# Replacements in a Minibinder for a Bacterial Transcriptional Regulator

The target, an HTH-type transcriptional regulator from Pseudomonadota: MAYINAVSAPMLAPLLAALADPTRRAIYESLHGAPRPVGEIAHGFPVSRPAVSQHLKALRQAGLVTETRMGTRHLYAADPAAALELRNYFQAMWERAMRAYTAHVATEESRRVRKPRRT

The starting 64-residue minibinder: QKYRSTFLGFDLEVKDDKKDDKDDKDKAVLIVKRKDPKGLTATMEVVVDKKTKEVTTTTTIEKN

Predicted starting complex, target first:
């Protein structure tokens, strides 16, 4: 059973688009603590440090990560406000779908009960 | 091949082998899945138009 929701979401669109790349998404999901330098982040992935740096740049430009400079080091962390907006969007979509599903099931039960008893 | 990552409490997948048409680079597709405690799975296909910023989500619910 499919439910379609079309929403104009200019603030969410760049966040969602940046997460469509599976490697970039995995890098973003690894950023759930204190800010970390590129070398530390890259250690967990089978891609080059320049590739990780390009993914982090794309995440920063989309608004998903923040960059902090400490001397010669660039440290990256997930932006908590962006993470919250994404979570709220998916939670809302899930809740809409569950309400529509519940109404569909109630309709099917009413149809089933009426069918056996009435004719 | 089951790559599952939990993103903000949701399982997140990207379609393998994105469309091989270069015109599709103006759109991004993201698949998000969630199971609730009642054993239902919601699969959300999110399509983002990068130029217009339109977001279309198609949600499919299945039992199991």
């Amino acid at each position: 059973m499919a439910y379609i929701n079309a929403v104009s979401a200019p603030m969410l669109a760049p966040l969602l688009a940046a997460l469509a790349d599976p490697t970039r998404r995995a890098i973003y999901e690894s950023l759930h603590g204190a800010p970390r330098p590129v070398g530390e982040i890259a250690h967990g992935f089978p891609v080059s440090r320049p590739a990780v740096s390009q993914h982090l740049k794309a995440l920063r430009q989309a608004g998903l990560v923040t960059e902090t400079r400490m001397g010669t080091r660039h440290l990256y962390a997930a932006d908590p406000a962006a993470a919250l907006e994404l979570r709220n969007y998916f939670q809302a979509m899930w809740e809409r779908a569950m309400r529509a599903y519940t109404a569909h099931v109630a309709t099917e039960e009413s149809r089933r009960v009426r069918k056996p008893r009435r004719t | 091949q089951k790559y599952r990552s939990t993103f903000l409490g949701f399982d997140l997948e990207v379609k393998d082998d994105k469309k091989d048409d270069k015109d599709d680079k103006d759109k991004a597709v993201l698949i998000v899945k969630r199971k609730d405690p009642k054993g239902l799975t919601a699969t959300m296909e999110v399509v983002v138009d990068k130029k217009t910023k339109e977001v279309t989500t198609t949600t499919t619910i299945e039992k199991n």

The site comprises the target's N-terminal strand, helical residues from L12 to E29, and a largely hydrophobic helical face from A83 to Y101. The binder pairs its fourth strand with the target's strand and packs other strands and loops against the helices. All structures and binding changes here are computed, and none has been confirmed by measurement.

Round 1. The replacement is T to H at position 56, where the fourth-strand threonine grazes target I4, N5 and A6. Introducing it is predicted to leave binding intact. Histidine packs on A6, apparently adding little, and the starting design remains the current lead.

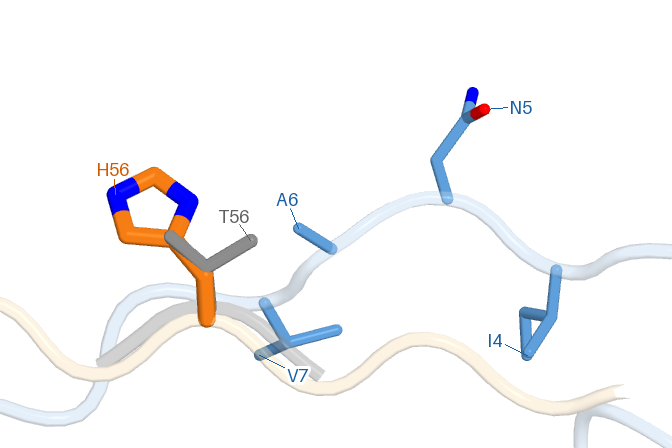
T to H at position 56 beside target I4 to V7, with the old side chain gray, the new one orange and the target blue. These views use one predicted model apiece and draw its polar contacts as dashes; the text goes by what most predictions agree on, which may be fewer bonds.

Round 2. V to L at position 32 lengthens a second-strand side chain resting on target F90. Swapping it in is expected to give an equally good binder. Leucine also packs on F90, which seems to accept either aliphatic residue. Valine stays.

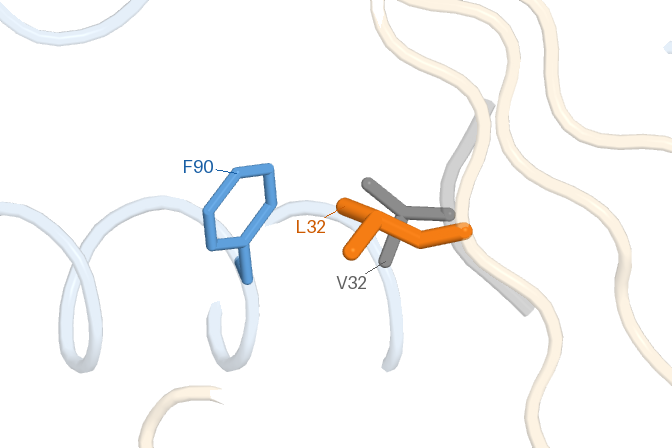
V to L at position 32, with target F90.

Round 3. F to M at position 10, L to R at 12 and L to M at 40 come together. The old residues touch target F90 and W94, R25, and M98 and Y101, respectively. The modelled complex forms about as readily. Both methionines pack less, while the arginine makes a salt bridge with target E29 but lies near the like-charged R25. Gains and losses may cancel, and none is kept.

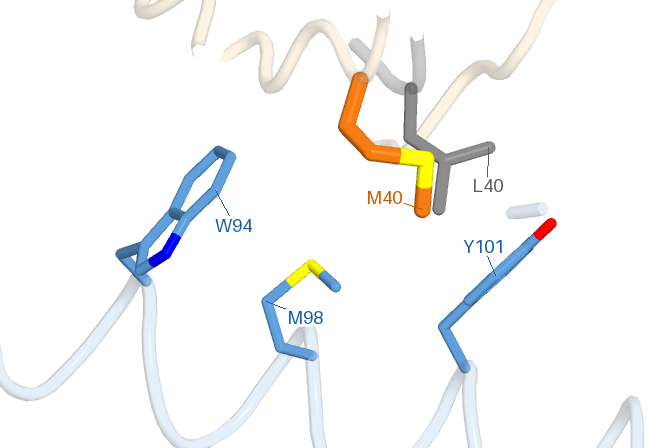
L to M at position 40, with target W94, M98 and Y101.

Round 4. V to I at position 46 enlarges a third-strand residue that only brushes target L16 and F90. The binder's predicted grip is about the same. Isoleucine packs on both, but binder F7 and L8 lose contacts, perhaps offsetting this. The current lead stands.

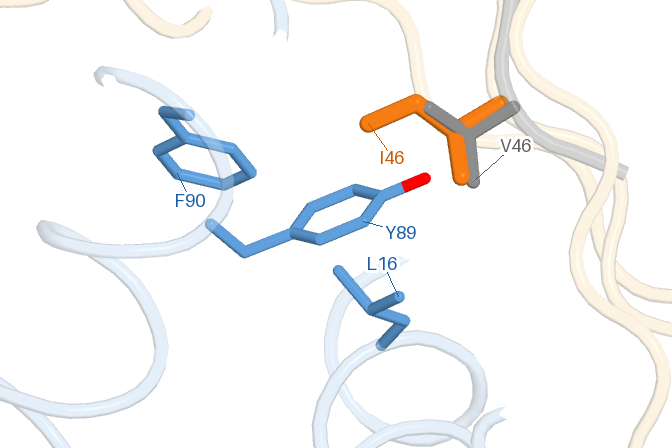
V to I at position 46, with target L16, Y89 and F90.

Round 5. V to S at position 14 alters a loop residue lying against target P22 and R25. Introducing it is predicted to raise binding greatly. Serine keeps the P22 contact and hydrogen-bonds to R25. A small hydroxyl-bearing side chain probably suits this charged neighbor better than valine's methyl groups do. This design becomes the current lead.

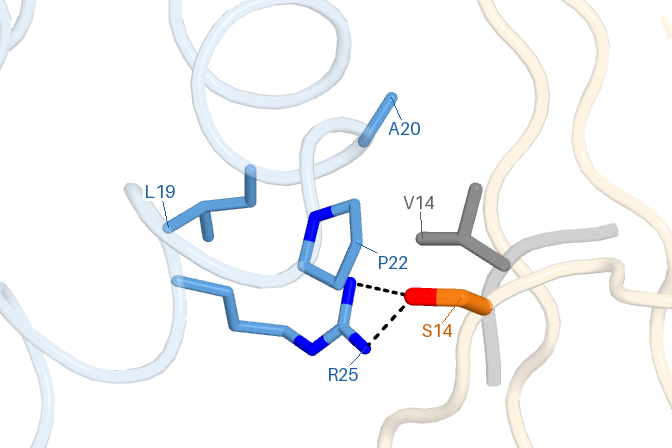
V to S at position 14, with target L19, A20, P22 and R25.

Round 6. The replacements are Q to N at position 1, F to I at 10 and T to V at 59. The glutamine has no steady partner, the phenylalanine touches target F90 and Q91, and the threonine touches A97. Swapping them in gives a weaker predicted binder. Asparagine stays unengaged, isoleucine reaches only F90, and valine keeps A97 with a backbone bond to Y3. Binder S14 loses its bond to R25, which may matter, but no single replacement can be blamed. All are dropped.

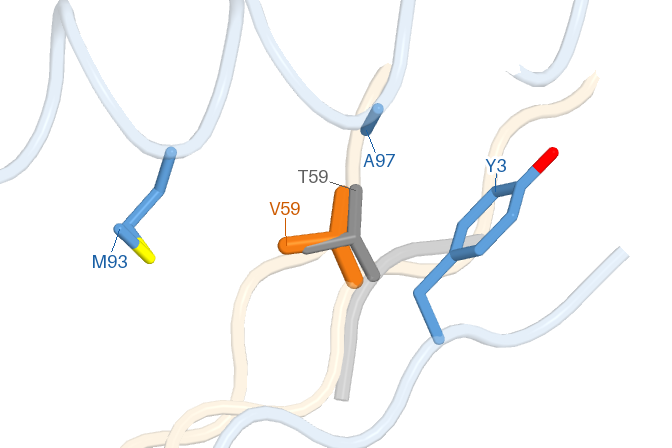
T to V at position 59, with target Y3, M93 and A97.

Round 7. F to A at position 10 removes the ring that lies on target F90 and Q91. The complex is computed to form less readily. Alanine makes no steady contact, and binder F7 and L8 lose their hold on F90 and R87. The ring may help seat this loop, although methionine was tolerated amid the other replacements of round 3. Phenylalanine stays.

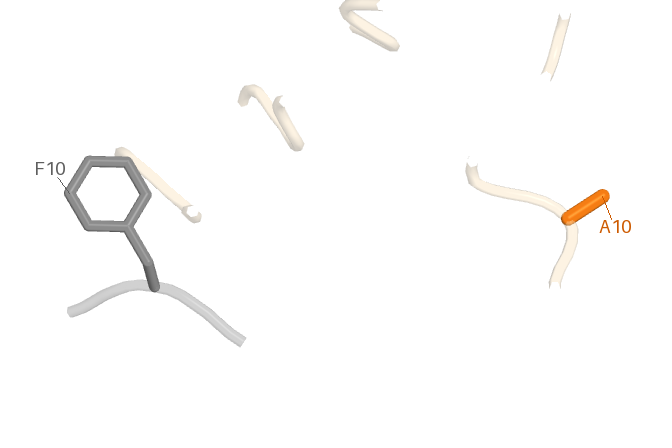
F to A at position 10, with the old binder laid onto the new pose and no target residue close enough to draw.

Round 8. S to E at position 14 replaces the serine that touches target P22 and bonds to R25. The modelled binder grips the target worse. Glutamate still meets P22 but loses the hydrogen bond and, despite its opposite charge, forms no salt bridge with R25. It is probably too long for that geometry, and serine is retained.

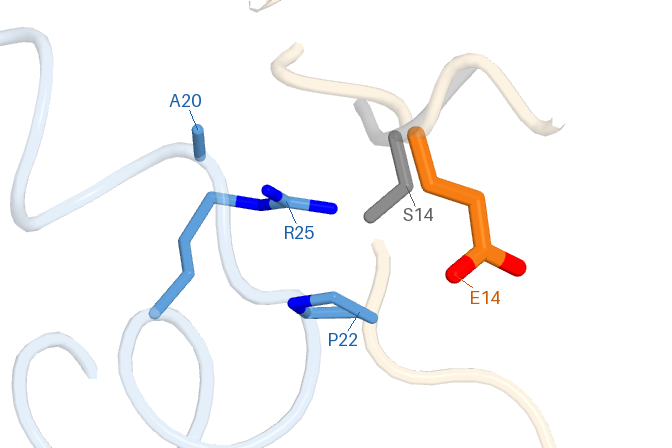
S to E at position 14, with target A20, P22 and R25.

Round 9. L to A at position 8 trims a loop residue packed against target A83 and R87. Introducing it should leave predicted binding intact. Alanine only skims R87, so the leucine's contacts appear to be worth little. The current lead is unchanged.

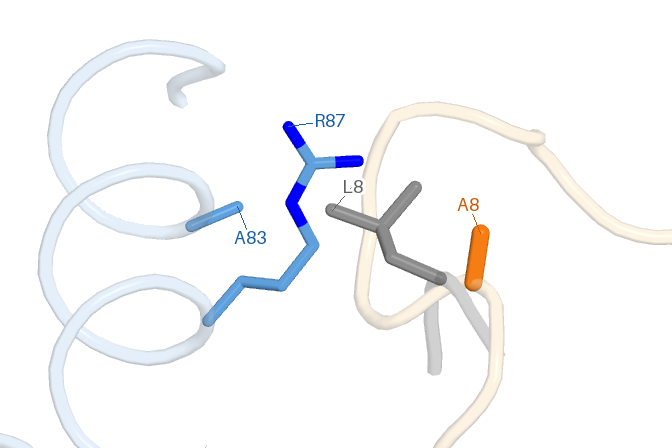
L to A at position 8, with target A83 and R87.

Round 10. E to Y at position 13 changes a first-strand residue in marginal contact with target R25. Swapping it in yields an equally good binder in the model. Tyrosine comes no nearer to engaging R25, so its ring seems to go unused. It is not kept.

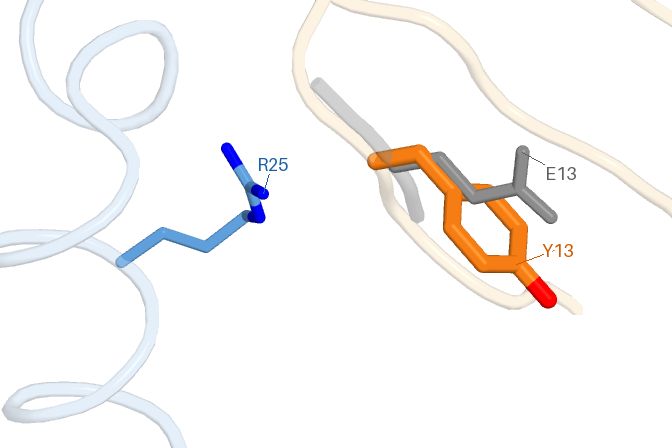
E to Y at position 13, with target R25.

Round 11. The fourth strand takes T to S at position 57, T to L at 59 and I to M at 61. Binder T57 bonds to target Y89 and packs on M93, T59 touches A97, and I61 touches A97 and Y101. The complex is predicted to form far less readily. Serine keeps the bond but loses M93, leucine adds I4, and methionine keeps both partners. These modest shifts hardly explain so large a fall. All the old residues are β-branched, so losing them may destabilize the pairing strand. The set is discarded.

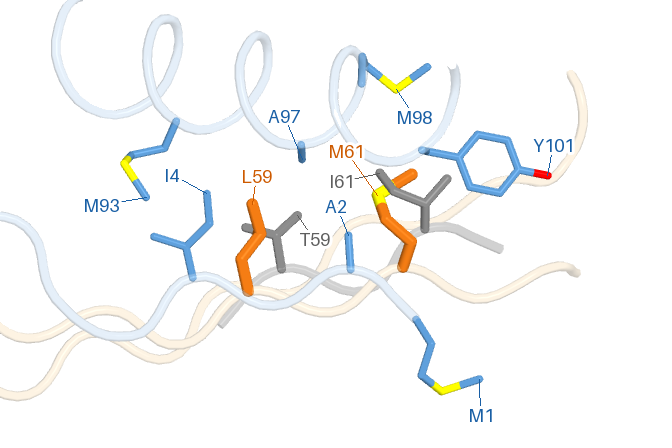
T to L at position 59 and I to M at 61, with target residues including I4, M93, A97 and Y101.

Round 12. E to Q at position 13 removes the charge from the glutamate at the fringe of target R25. The expected grip is about the same. Glutamine is just as loosely engaged, suggesting, as tyrosine did, that this charge contributes little. The current lead stands.

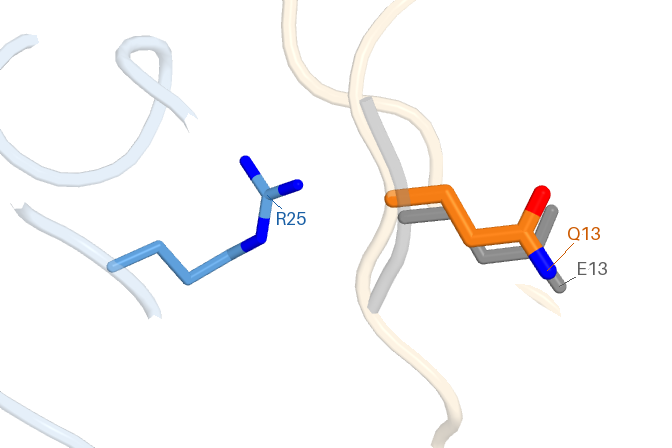
E to Q at position 13, with target R25.

Round 13. The replacements are K to H at position 53, V to I at 55 and T to V at 56. Binder K53 packs on target P10 and A13 and makes a backbone bond to A9; V55 touches A9, A13, L16 and Y89; T56 touches A6. Introducing them is predicted to raise binding. Histidine keeps the lysine's contacts, while valine only grazes the target strand. Isoleucine trades A9 for packing on V7 and L12, with a backbone bond to V7. Better filling of this hydrophobic corner is plausible, though no replacement is tested alone. All three enter the current lead.

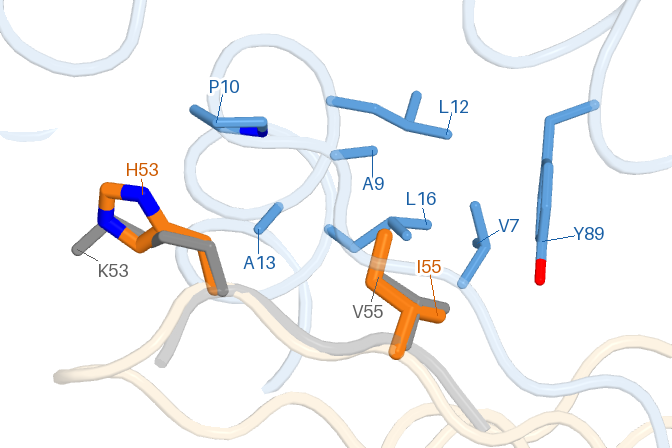
K to H at position 53 and V to I at 55, with target V7, A9, P10, L12, A13, L16 and Y89.

Round 14. R to K at position 4, V to T at 48 and H to G at 53 are combined. The arginine brushes target H32, the valine packs on A13 and L16, and the histidine on P10 and A13. Swapping them in leaves a weaker predicted binder. Lysine finds no steady partner, the more polar threonine loses L16, and glycine keeps only the backbone bond to A9. Reduced packing is the likely cost, though it cannot be apportioned. None is kept.

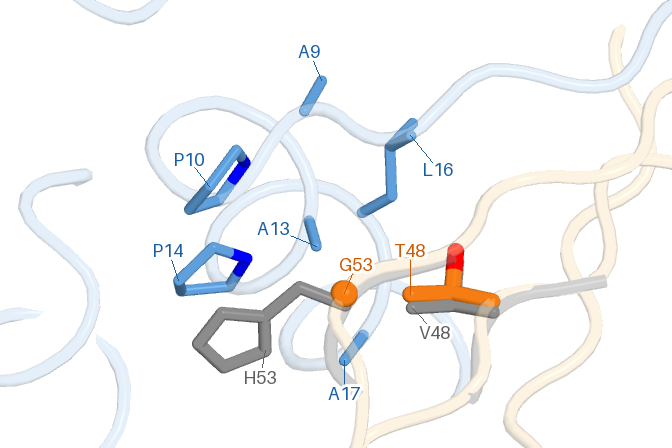
V to T at position 48 and H to G at 53, with target residues including A9, P10, A13 and L16.

Round 15. S to T at position 5 adds a methyl group to a loop residue that now has no steady target contact. The computed complex forms as readily as before. Threonine just reaches target E29, probably too lightly to matter. Serine stays.

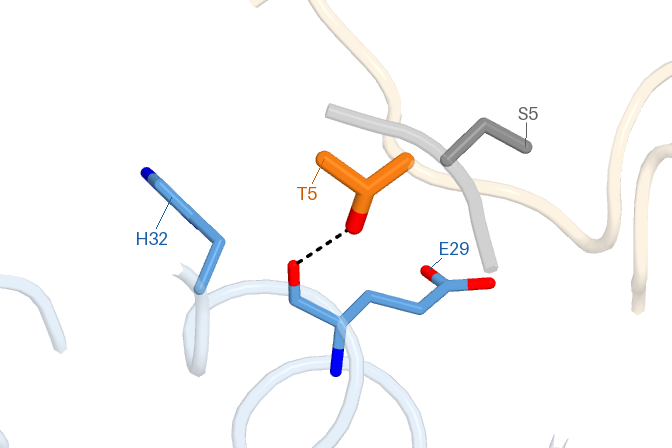
S to T at position 5, with target E29 and H32.

Round 16. T to V at position 59 returns alone, where threonine packs on target A97 and makes a backbone bond to Y3. The predicted grip is about the same. Valine keeps both and also packs on Y3. Its similar branched shape seems sufficient, which suggests that round 6 suffered from its other replacements. The current lead is retained.

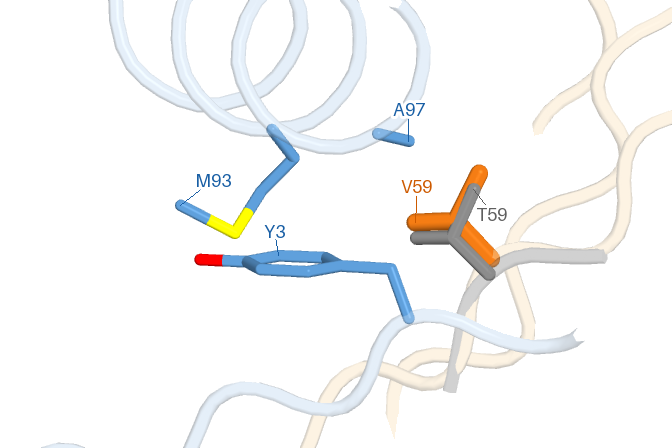
T to V at position 59, with target Y3, M93 and A97.

The best design, from round 13, carries S14, H53, I55 and V56 and is predicted to bind far better than the start.

Its sequence: QKYRSTFLGFDLESKDDKKDDKDDKDKAVLIVKRKDPKGLTATMEVVVDKKTHEIVTTTTIEKN

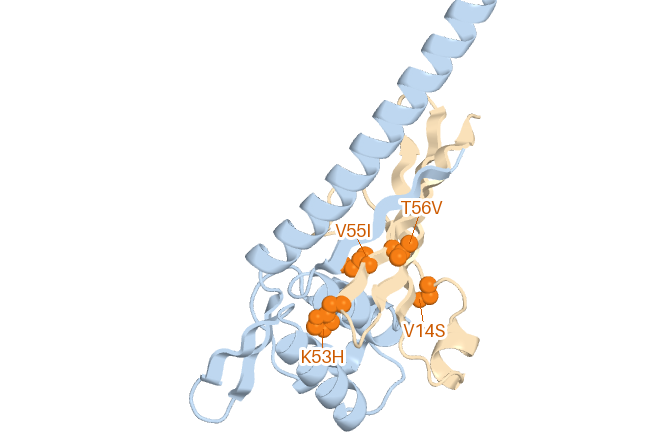
The final complex, with the target pale blue, the binder pale orange and side chains that differ from the start as orange spheres.

For this target, the predictions favor a binder strand making backbone bonds to target Y3, N5, V7 and A9. They favor β-branched residues along it: isoleucine at 55 against target L12 and L16, threonine at 57 bonding to Y89, threonine or valine at 59, and isoleucine at 61 by Y101. Binder position 14 wants a small hydrogen-bonding residue beside target R25, with serine preferred to valine or glutamate.

The modelled interface also relies on hydrophobic cover: binder F7, F10 and V32 on target F90, A42 and M44 on W94, and V48 and H53 on A13, although several of these were never varied. Positions 5, 8, 13, 32, 46 and 56 tolerate the replacements tried. The predictions advise against alanine at 10, losing the branching at 57, 59 and 61 together, and combined changes that strip packing from 48 and 53.